The binder covers a largely helical face of a NarL/FixJ family DNA-binding response regulator from Actinoplanes. On this surface an exposed tryptophan and a valine lie among acidic and basic side chains, beside an acidic loop. The binder is a nanobody of 113 residues, numbered sequentially along the chain rather than by an antibody scheme. All structures and outcomes here are computed, with effects on binding inferred from models of the complex and not measured.

Target sequence: MTRVLICAVHTLTRLGLRVVVDGCPGAALAGEAADGQRALGLVRSLRPDVLIVDEAPPEVDGVELSWRTRDDPVAPAVLLLLDHGDQRVAEGLRAGVLGMLNKDCEPSELGAAVLAVIAGRRFVSTRPGGRAAPGVPLALARLTPRELEVLALLAGGLSNEEISAQLLVSRPTVKYHVSHLLQKLDVRDRLQAAVFAYQHGITGPTG

Starting nanobody: DVQLQASGGGSVQAGGSLRLSCVASQNLDDFEAIGWYRQVPGSQRERVALIHKENYLPAGSVEGRFTISRDNAKNSIYLQMNNLKPEDSAVYYCRAYDDTLYWGQGTQVTVSS

Predicted starting complex, target first:
């Protein structure tokens, strides 16, 4: 039974999250908080498996909550609810946030995100309704089919070793593809490539 | 009781730099986290940069432009703000946390275009 802690300032937000968590098979609400300071205390006392948090609780925001708890002996997997666009995605990933969703997502998408996060996998959907951006960026058109496969897998949270095993290629070959896709996307590191993938609907393996 | 004294605010042209200082009344190692927040009137305080243990966490909006540092011997933290933009205009607060939140008084930063 996965134990879920909810942190959100607004009562209606917490009510909606309760409903979604109650609808997730194998998950149960362990507690809730209206601010980040109380949430931090509850993480440490309740030891939840998952923390769902609004990105901007007062005084201790959701990114800080993830940052401060990620090195605890039994750290929760963090799912962050975003108010605006994708500006927080790279910041959240650096802080150890595993899932990020726009608040305007469908309840079924939140349920899917909770399940992905329980499995230790990244889930990022920053556009309203989880829809991919219109059109195909020129940078994506420059990727080879293999580079696209590698990009999708790294966006799903797989290490180079895991990508190597799944694609049946050597680890140096995966490193080469990662290096080349970073160059073609004009991003500075692996985290930024994952952000790019999420912004454009490239969300790793679904099956 | 913990006291935090922030200073170094002022007015600067866009593209300029400022350095904020915050002196704590006790050893910085007594805090779980310490750093800088800012507030534009009518908005919530937002995180600018924190130090937690040996790591720091800048806000995405200031990454690459602002650098937080500390001097444990002086019980002080600093915020070096480079390439300032008008949207950086705000009251800047020093905050410390050790199960209780402690706020310093604000110091005004004004960036003119």
């Amino acid at each position: 039974m996965t134990r879920v802690l909810i942190c959100a300032v607004h009562t209606l937000t917490r009510l909606g999250l309760r409903v979604v968590v109650d609808g997730c098979p194998g998950a149960a609400l362990a507690g809730e908080a209206a601010d980040g300071q109380r949430a931090l205390g509850l993480v440490r006392s309740l030891r939840p498996d998952v923390l769902i948090v609004d990105e901007a609780p007062p005084e201790v925001d959701g990114v800080e909550l993830s940052w401060r708890t990620r090195d605890d002996p039994v750290a929760p997997a963090v799912l962050l609810l975003l108010d605006h666009g994708d500006q927080r995605v790279a910041e959240g990933l650096r802080a150890g946030v595993l899932g990020m969703l726009n608040k305007d997502c469908e309840p079924s998408e939140l349920g899917a995100a909770v399940l992905a996060v329980i499995a230790g996998r990244r889930f990022v959907s920053t556009r309203p309704g989880g829809r991919a951006a219109p059109g195909v960026p020129l940078a994506l058109a420059r990727l080879t089919p293999r580079e696209l496969e590698v990009l999708a897998l790294l966006a799903g949270g797989l290490s180079n070793e895991e990508i190597s095993a799944q694609l049946l290629v050597s680890r140096p070959t995966v490193k080469y593809h990662v290096s080349h896709l970073l160059q073609k996307l004009d991003v500075r590191d692996r985290l930024q490539a994952a952000v790019f993938a999420y912004q454009h609907g490239i969300t790793g393996p679904t099956g | 009781d913990v006291q935090l004294q922030a200073s170094g605010g002022g007015s600067v042209q866009a593209g300029g730099s400022l350095r904020l200082s915050c002196v704590a009344s006790q050893n910085l190692d007594d805090f779980e986290a310490i750093g800088w927040y800012r507030q534009v009137p009518g908005s919530q305080r937002e995180r600018v940069a924190l130090i937690h243990k040996e790591n720091y966490l800048p806000a995405g909006s200031v990454e690459g432009r602002f650098t937080i540092s500390r001097d444990n011997a002086k019980n002080s933290i600093y915020l070096q703000m480079n390439n300032l933009k008008p949207e950086d205009s705000a009251v800047y607060y020093c905050r410390a946390y050790d199960d209780t939140l402690y706020w310093g008084q604000g110091t005004q930063v004004t960036v003119s275009s």

At the outset, the nanobody's CDR2 rests on target Val63, Glu64 and Trp67, while Glu32 in CDR1 forms salt bridges with target Arg44 and Arg68. CDR3 lies against target Gln37, Leu40, Glu59, Glu64 and Arg68, and the framework adds polar contacts. Each variant is built on, and compared with, the best design so far.

## Position 33 in CDR1

Ala33Val is predicted to be beneficial. Both side chains pack against target Arg68, so the swap brings no new partner. Valine's two extra methyl groups probably fit more snugly along the aliphatic part of the arginine. Val33 is carried forward.

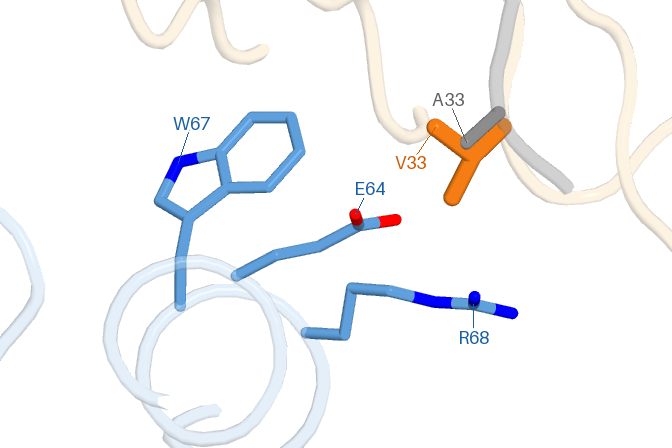
Ala33Val near target Glu64, Trp67 and Arg68, with the old side chain gray, the new one orange and target residues blue. Throughout, dashed lines are the polar contacts of just the one model drawn; some don't hold up in repeat predictions, and the text doesn't count them.

## Position 57 in CDR2

With Leu57Met, predicted affinity is essentially unchanged. Methionine covers target Val63 and Trp67 just as leucine does, suggesting that this hydrophobic patch accepts either a branched or a flexible nonpolar chain. Leu57 stays.

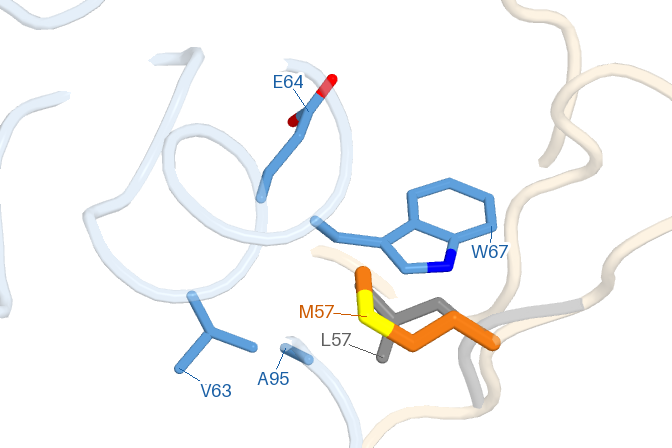
Leu57Met, overlaid near target Val63, Glu64, Trp67 and Ala95.

## Positions 57 and 97

Leu57Lys+Tyr97Phe comes out far behind in the prediction, and no reliable binding pose emerges. Lysine would bring a charge to the patch formed by target Val63 and Trp67. Phenylalanine removes the hydroxyl from a CDR3 ring that rests on target Gln37, Leu40, Val60 and Arg68. Burying a charge seems the more disruptive change, but the two are not tested apart, and neither is kept.

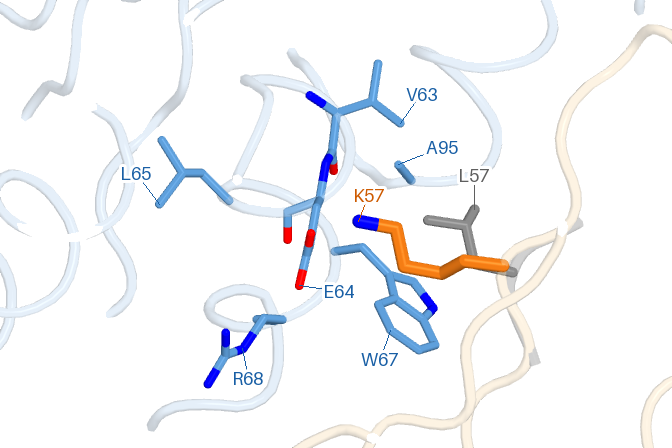
Leu57Lys, overlaid near target Val63, Glu64, Trp67 and Arg68.

## Histidine at position 33

Val33His is predicted to be strongly deleterious. Valine sits against target Arg68, whereas with histidine the complex cannot be modelled with confidence. The site may be too tight for a larger, polar ring, and valine remains.

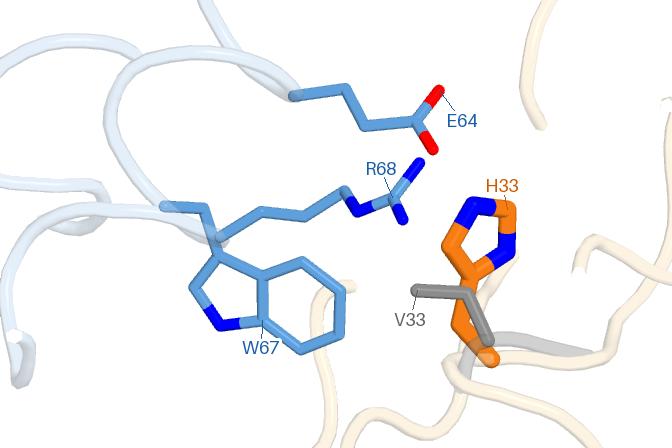
Val33His, overlaid near target Glu64, Trp67 and Arg68.

## Position 55 in CDR2

Predicted affinity rises with Asn55Asp. Asparagine only packs against target Trp67. Aspartate keeps that contact, adds a hydrogen bond to the tryptophan and forms a salt bridge with target Arg70. Since the two side chains are almost the same size, the negative charge is the likely source of the gain. Asp55 joins the design.

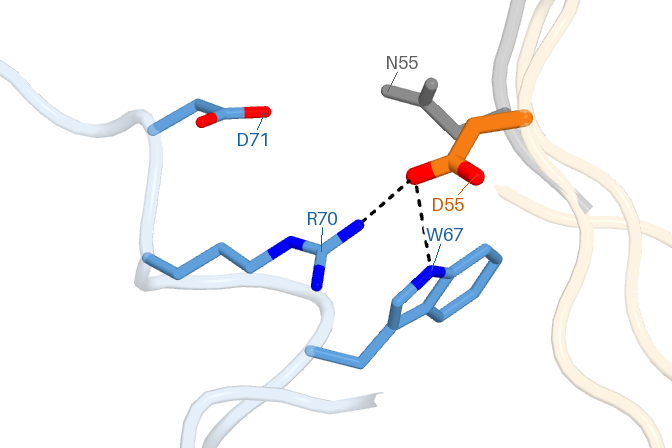
Asn55Asp beside target Trp67, Arg70 and Asp71.

## Position 99 in CDR3

Asp99Phe ranks lower. Old and new residues alike only graze target Gln37, so the contacts do not explain the loss. The aromatic ring may simply be left exposed, with nothing to pack against. Asp99 is retained.

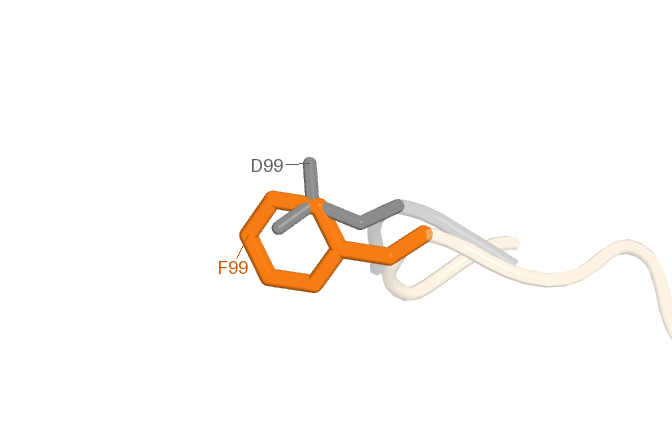
Asp99Phe, with no target residue close enough to be drawn.

## Position 101 in CDR3

Leu101Asn is predicted to weaken binding. Leucine lies against target Gln37 and Glu59, and asparagine trades this packing for a hydrogen bond to Glu59. Elsewhere, binder His52 gains contact with target Arg68 and binder Tyr97 a hydrogen bond to target Gln37. These additions apparently do not repay the lost nonpolar cover, and leucine stays.

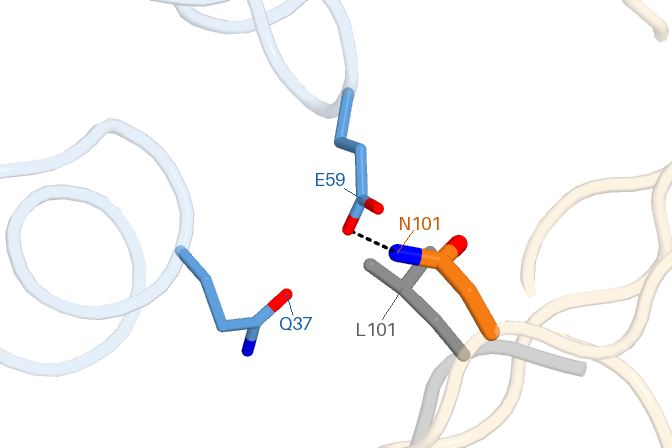
Leu101Asn beside target Gln37 and Glu59.

## Positions 52 and 97

His52Arg+Tyr97Ser comes out ahead in the prediction. In CDR2, histidine only packs on target Trp67. Arginine also hydrogen-bonds to that residue's backbone and forms a salt bridge with target Asp71, although it approaches the like-charged target Arg70.

In CDR3, serine gives up the tyrosine's packing on target Gln37, Leu40, Val60 and Arg68 for a hydrogen bond to Arg68, which the backbone of binder Asp98 now engages too. The smaller residue may let the loop settle closer. Neither swap can be credited alone, and both are carried forward.

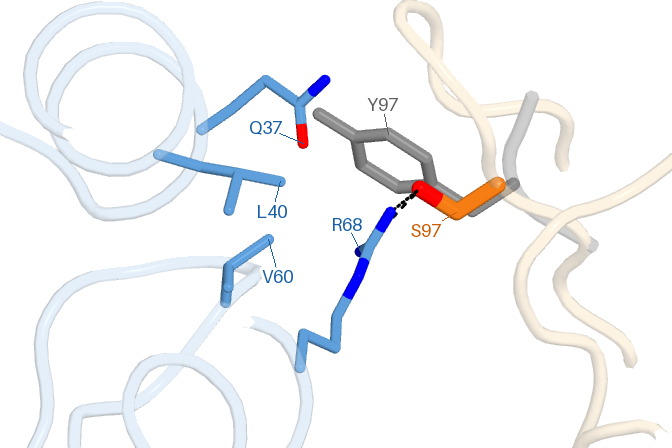
Tyr97Ser among target Gln37, Leu40, Val60 and Arg68.

## Serine at position 99

Asp99Ser is predicted to be neutral. In the current design, binder residue 99 hydrogen-bonds to target Gln37 through its backbone, which serine does equally well. The charge thus seems dispensable, though the earlier phenylalanine suggests that not every side chain will do. The design keeps Asp99.

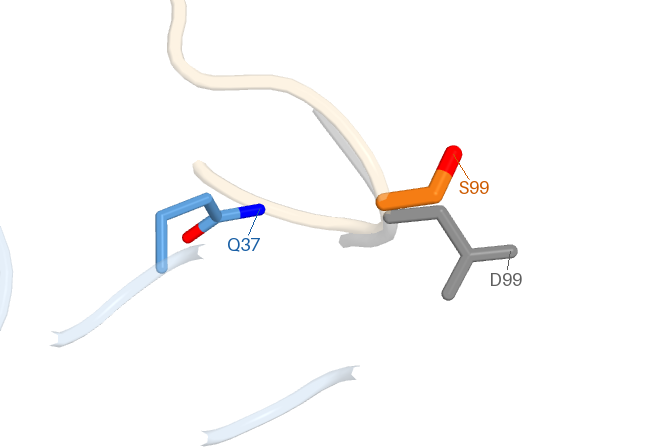
Asp99Ser beside target Gln37.

## Positions 51 and 59 in CDR2

Predicted affinity falls with Ile51Asn+Ala59Leu. Binder residue 51 hardly meets target Trp67 in either form. Alanine at 59 only brushes target Glu91, whereas leucine packs against target Val63, Glu64, Trp67 and Glu91.

The nanobody also shifts. Its Leu57 leaves target Val63 for Arg94, Glu149 and Leu153, and its Arg52 loses the salt bridge with target Asp71. The larger residue at 59 may displace CDR2, or the polar one at 51 may unsettle the loop. Both swaps are discarded.

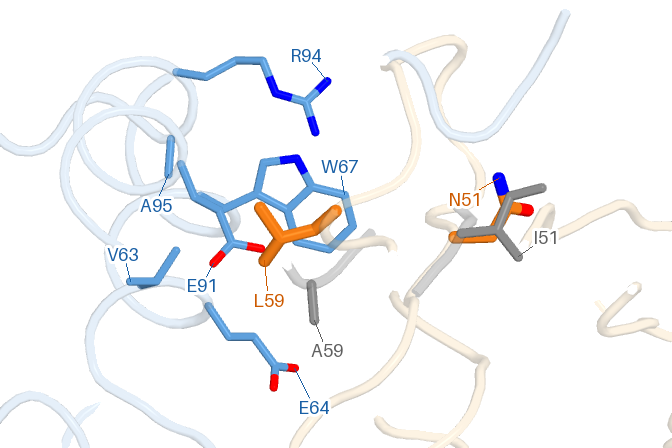
Ala59Leu and Ile51Asn, overlaid near target Val63, Glu64, Trp67 and Glu91.

## Positions 50 and 95

Leu50Arg+Arg95Phe ranks far lower, leaving no credible pose. Leu50 in CDR2 packs against target Glu64 and Trp67, while Arg95 in CDR3 forms a salt bridge with Glu64 and a hydrogen bond to the backbone of target Glu59. Phenylalanine can make neither polar interaction, and an arginine at 50 may crowd the site. Either swap could be responsible, and neither is adopted.

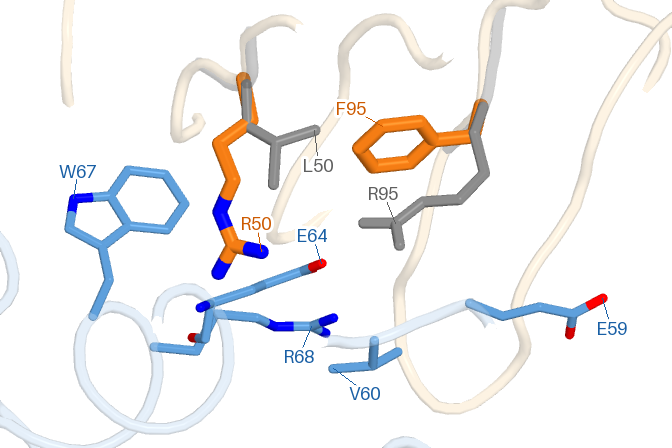
Leu50Arg and Arg95Phe, overlaid near target Glu59, Glu64, Trp67 and Arg68.

## Positions 52 and 56 in CDR2

Arg52Met+Tyr56Thr leaves predicted binding about where it was. Methionine packs on target Trp67 and Arg68, giving up the arginine's hydrogen bond and its salt bridge with target Asp71, but also escaping the like charge of target Arg70. Binder residue 56 remains at the fringe of Trp67, and binder Leu57 gains contact with target Glu64. The salt bridge therefore appears replaceable, at least in this combination. Arg52 and Tyr56 stay.

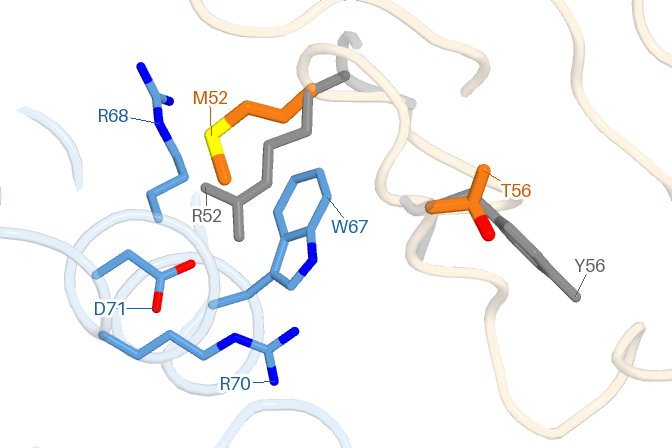
Arg52Met and Tyr56Thr near target Trp67, Arg68, Arg70 and Asp71.

## Position 95 in CDR3

Arg95His is predicted to be deleterious. Arginine reaches target Glu64 and the backbone of Glu59, whereas the shorter, mostly uncharged histidine makes no lasting contact with the target. Binder Asp98 also loses its hydrogen bond to target Arg68, and new packing by binder Arg52 and Leu57 does not make up the difference. Arginine's polar contacts seem to outweigh its closeness to the positive Arg68, and it is kept.

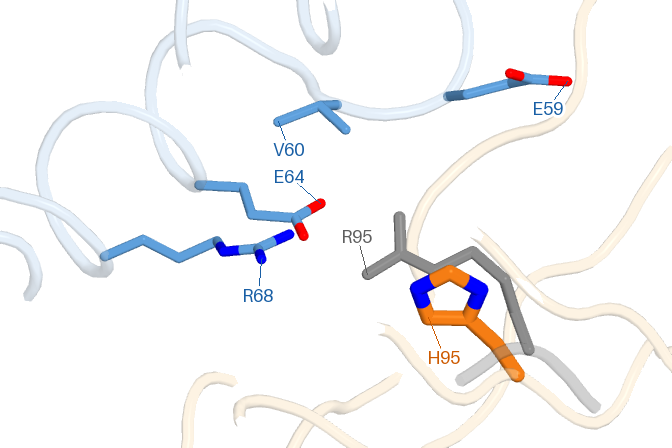
Arg95His near target Glu59, Val60, Glu64 and Arg68.

## Positions 33 and 56

Val33Leu+Tyr56Arg is predicted to weaken binding sharply, and the variant has no dependable pose. Valine at this stage fits against both target Trp67 and Arg68, while binder Tyr56 scarcely reaches Trp67. Crowding by leucine would agree with the histidine result, but the added positive charge at 56 could also contribute. Neither swap is retained.

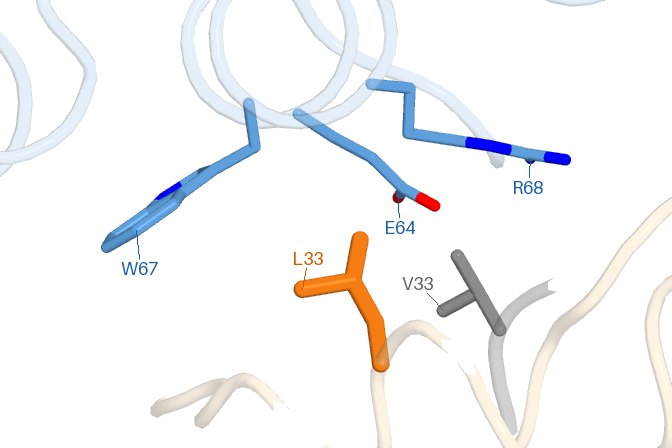
Val33Leu near target Glu64, Trp67 and Arg68.

## Position 98 in CDR3

Asp98Ala makes little difference to predicted affinity. The backbone hydrogen bond to target Arg68 disappears, and alanine only skims target Gln37. That bond and the acidic side chain appear to contribute little, and the design is left as it is.

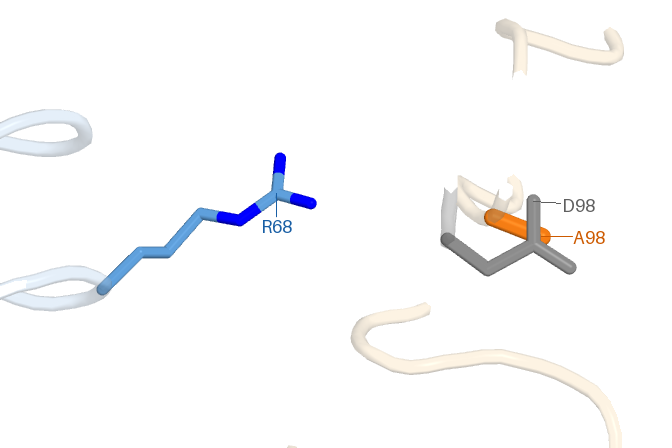
Asp98Ala beside target Arg68.

## The resulting design and its target

The best design overall carries Ala33Val+His52Arg+Asn55Asp+Tyr97Ser. It ranks far higher than the starting nanobody, and its interface is predicted with confidence.

Final nanobody: DVQLQASGGGSVQAGGSLRLSCVASQNLDDFEVIGWYRQVPGSQRERVALIRKEDYLPAGSVEGRFTISRDNAKNSIYLQMNNLKPEDSAVYYCRASDDTLYWGQGTQVTVSS

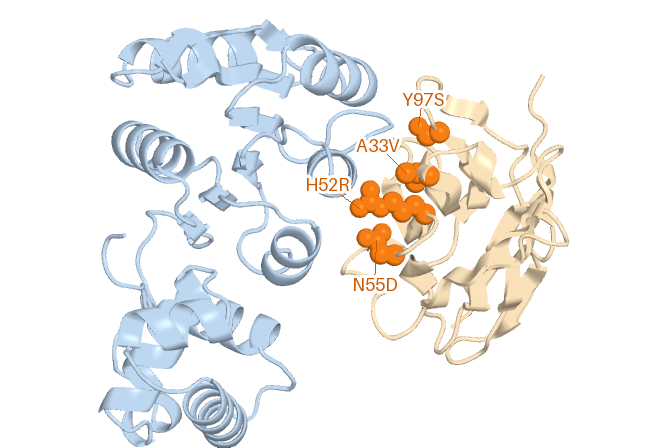
The whole final complex, with the target pale blue, the binder pale orange and the side chains that differ from the start as orange spheres.

The predictions favor close nonpolar packing around target Val63, Trp67 and Arg68. This comes from valine at binder position 33, leucine at 50 and leucine or methionine at 57, while Leu101 covers target Gln37 and Glu59. Around this core they favor matched charges, with aspartate at 55 for target Arg70 and arginine at 95 for target Glu64. Arginine at 52 and serine at 97 are favored as a pair, although methionine at 52 does about as well alongside threonine at 56.

Binder Glu32, Tyr37, Arg47, Gly60 and Glu63 supply polar contacts in both the starting and final models, but their importance is untested. Positions 98 and 99 tolerate alanine and serine, respectively. The predictions argue against histidine at 33 or 95, phenylalanine at 99 and asparagine at 101. Less certainly, because the evidence comes from paired swaps, they discourage leucine at 33 or 59 and positive charges at 50, 56 or 57.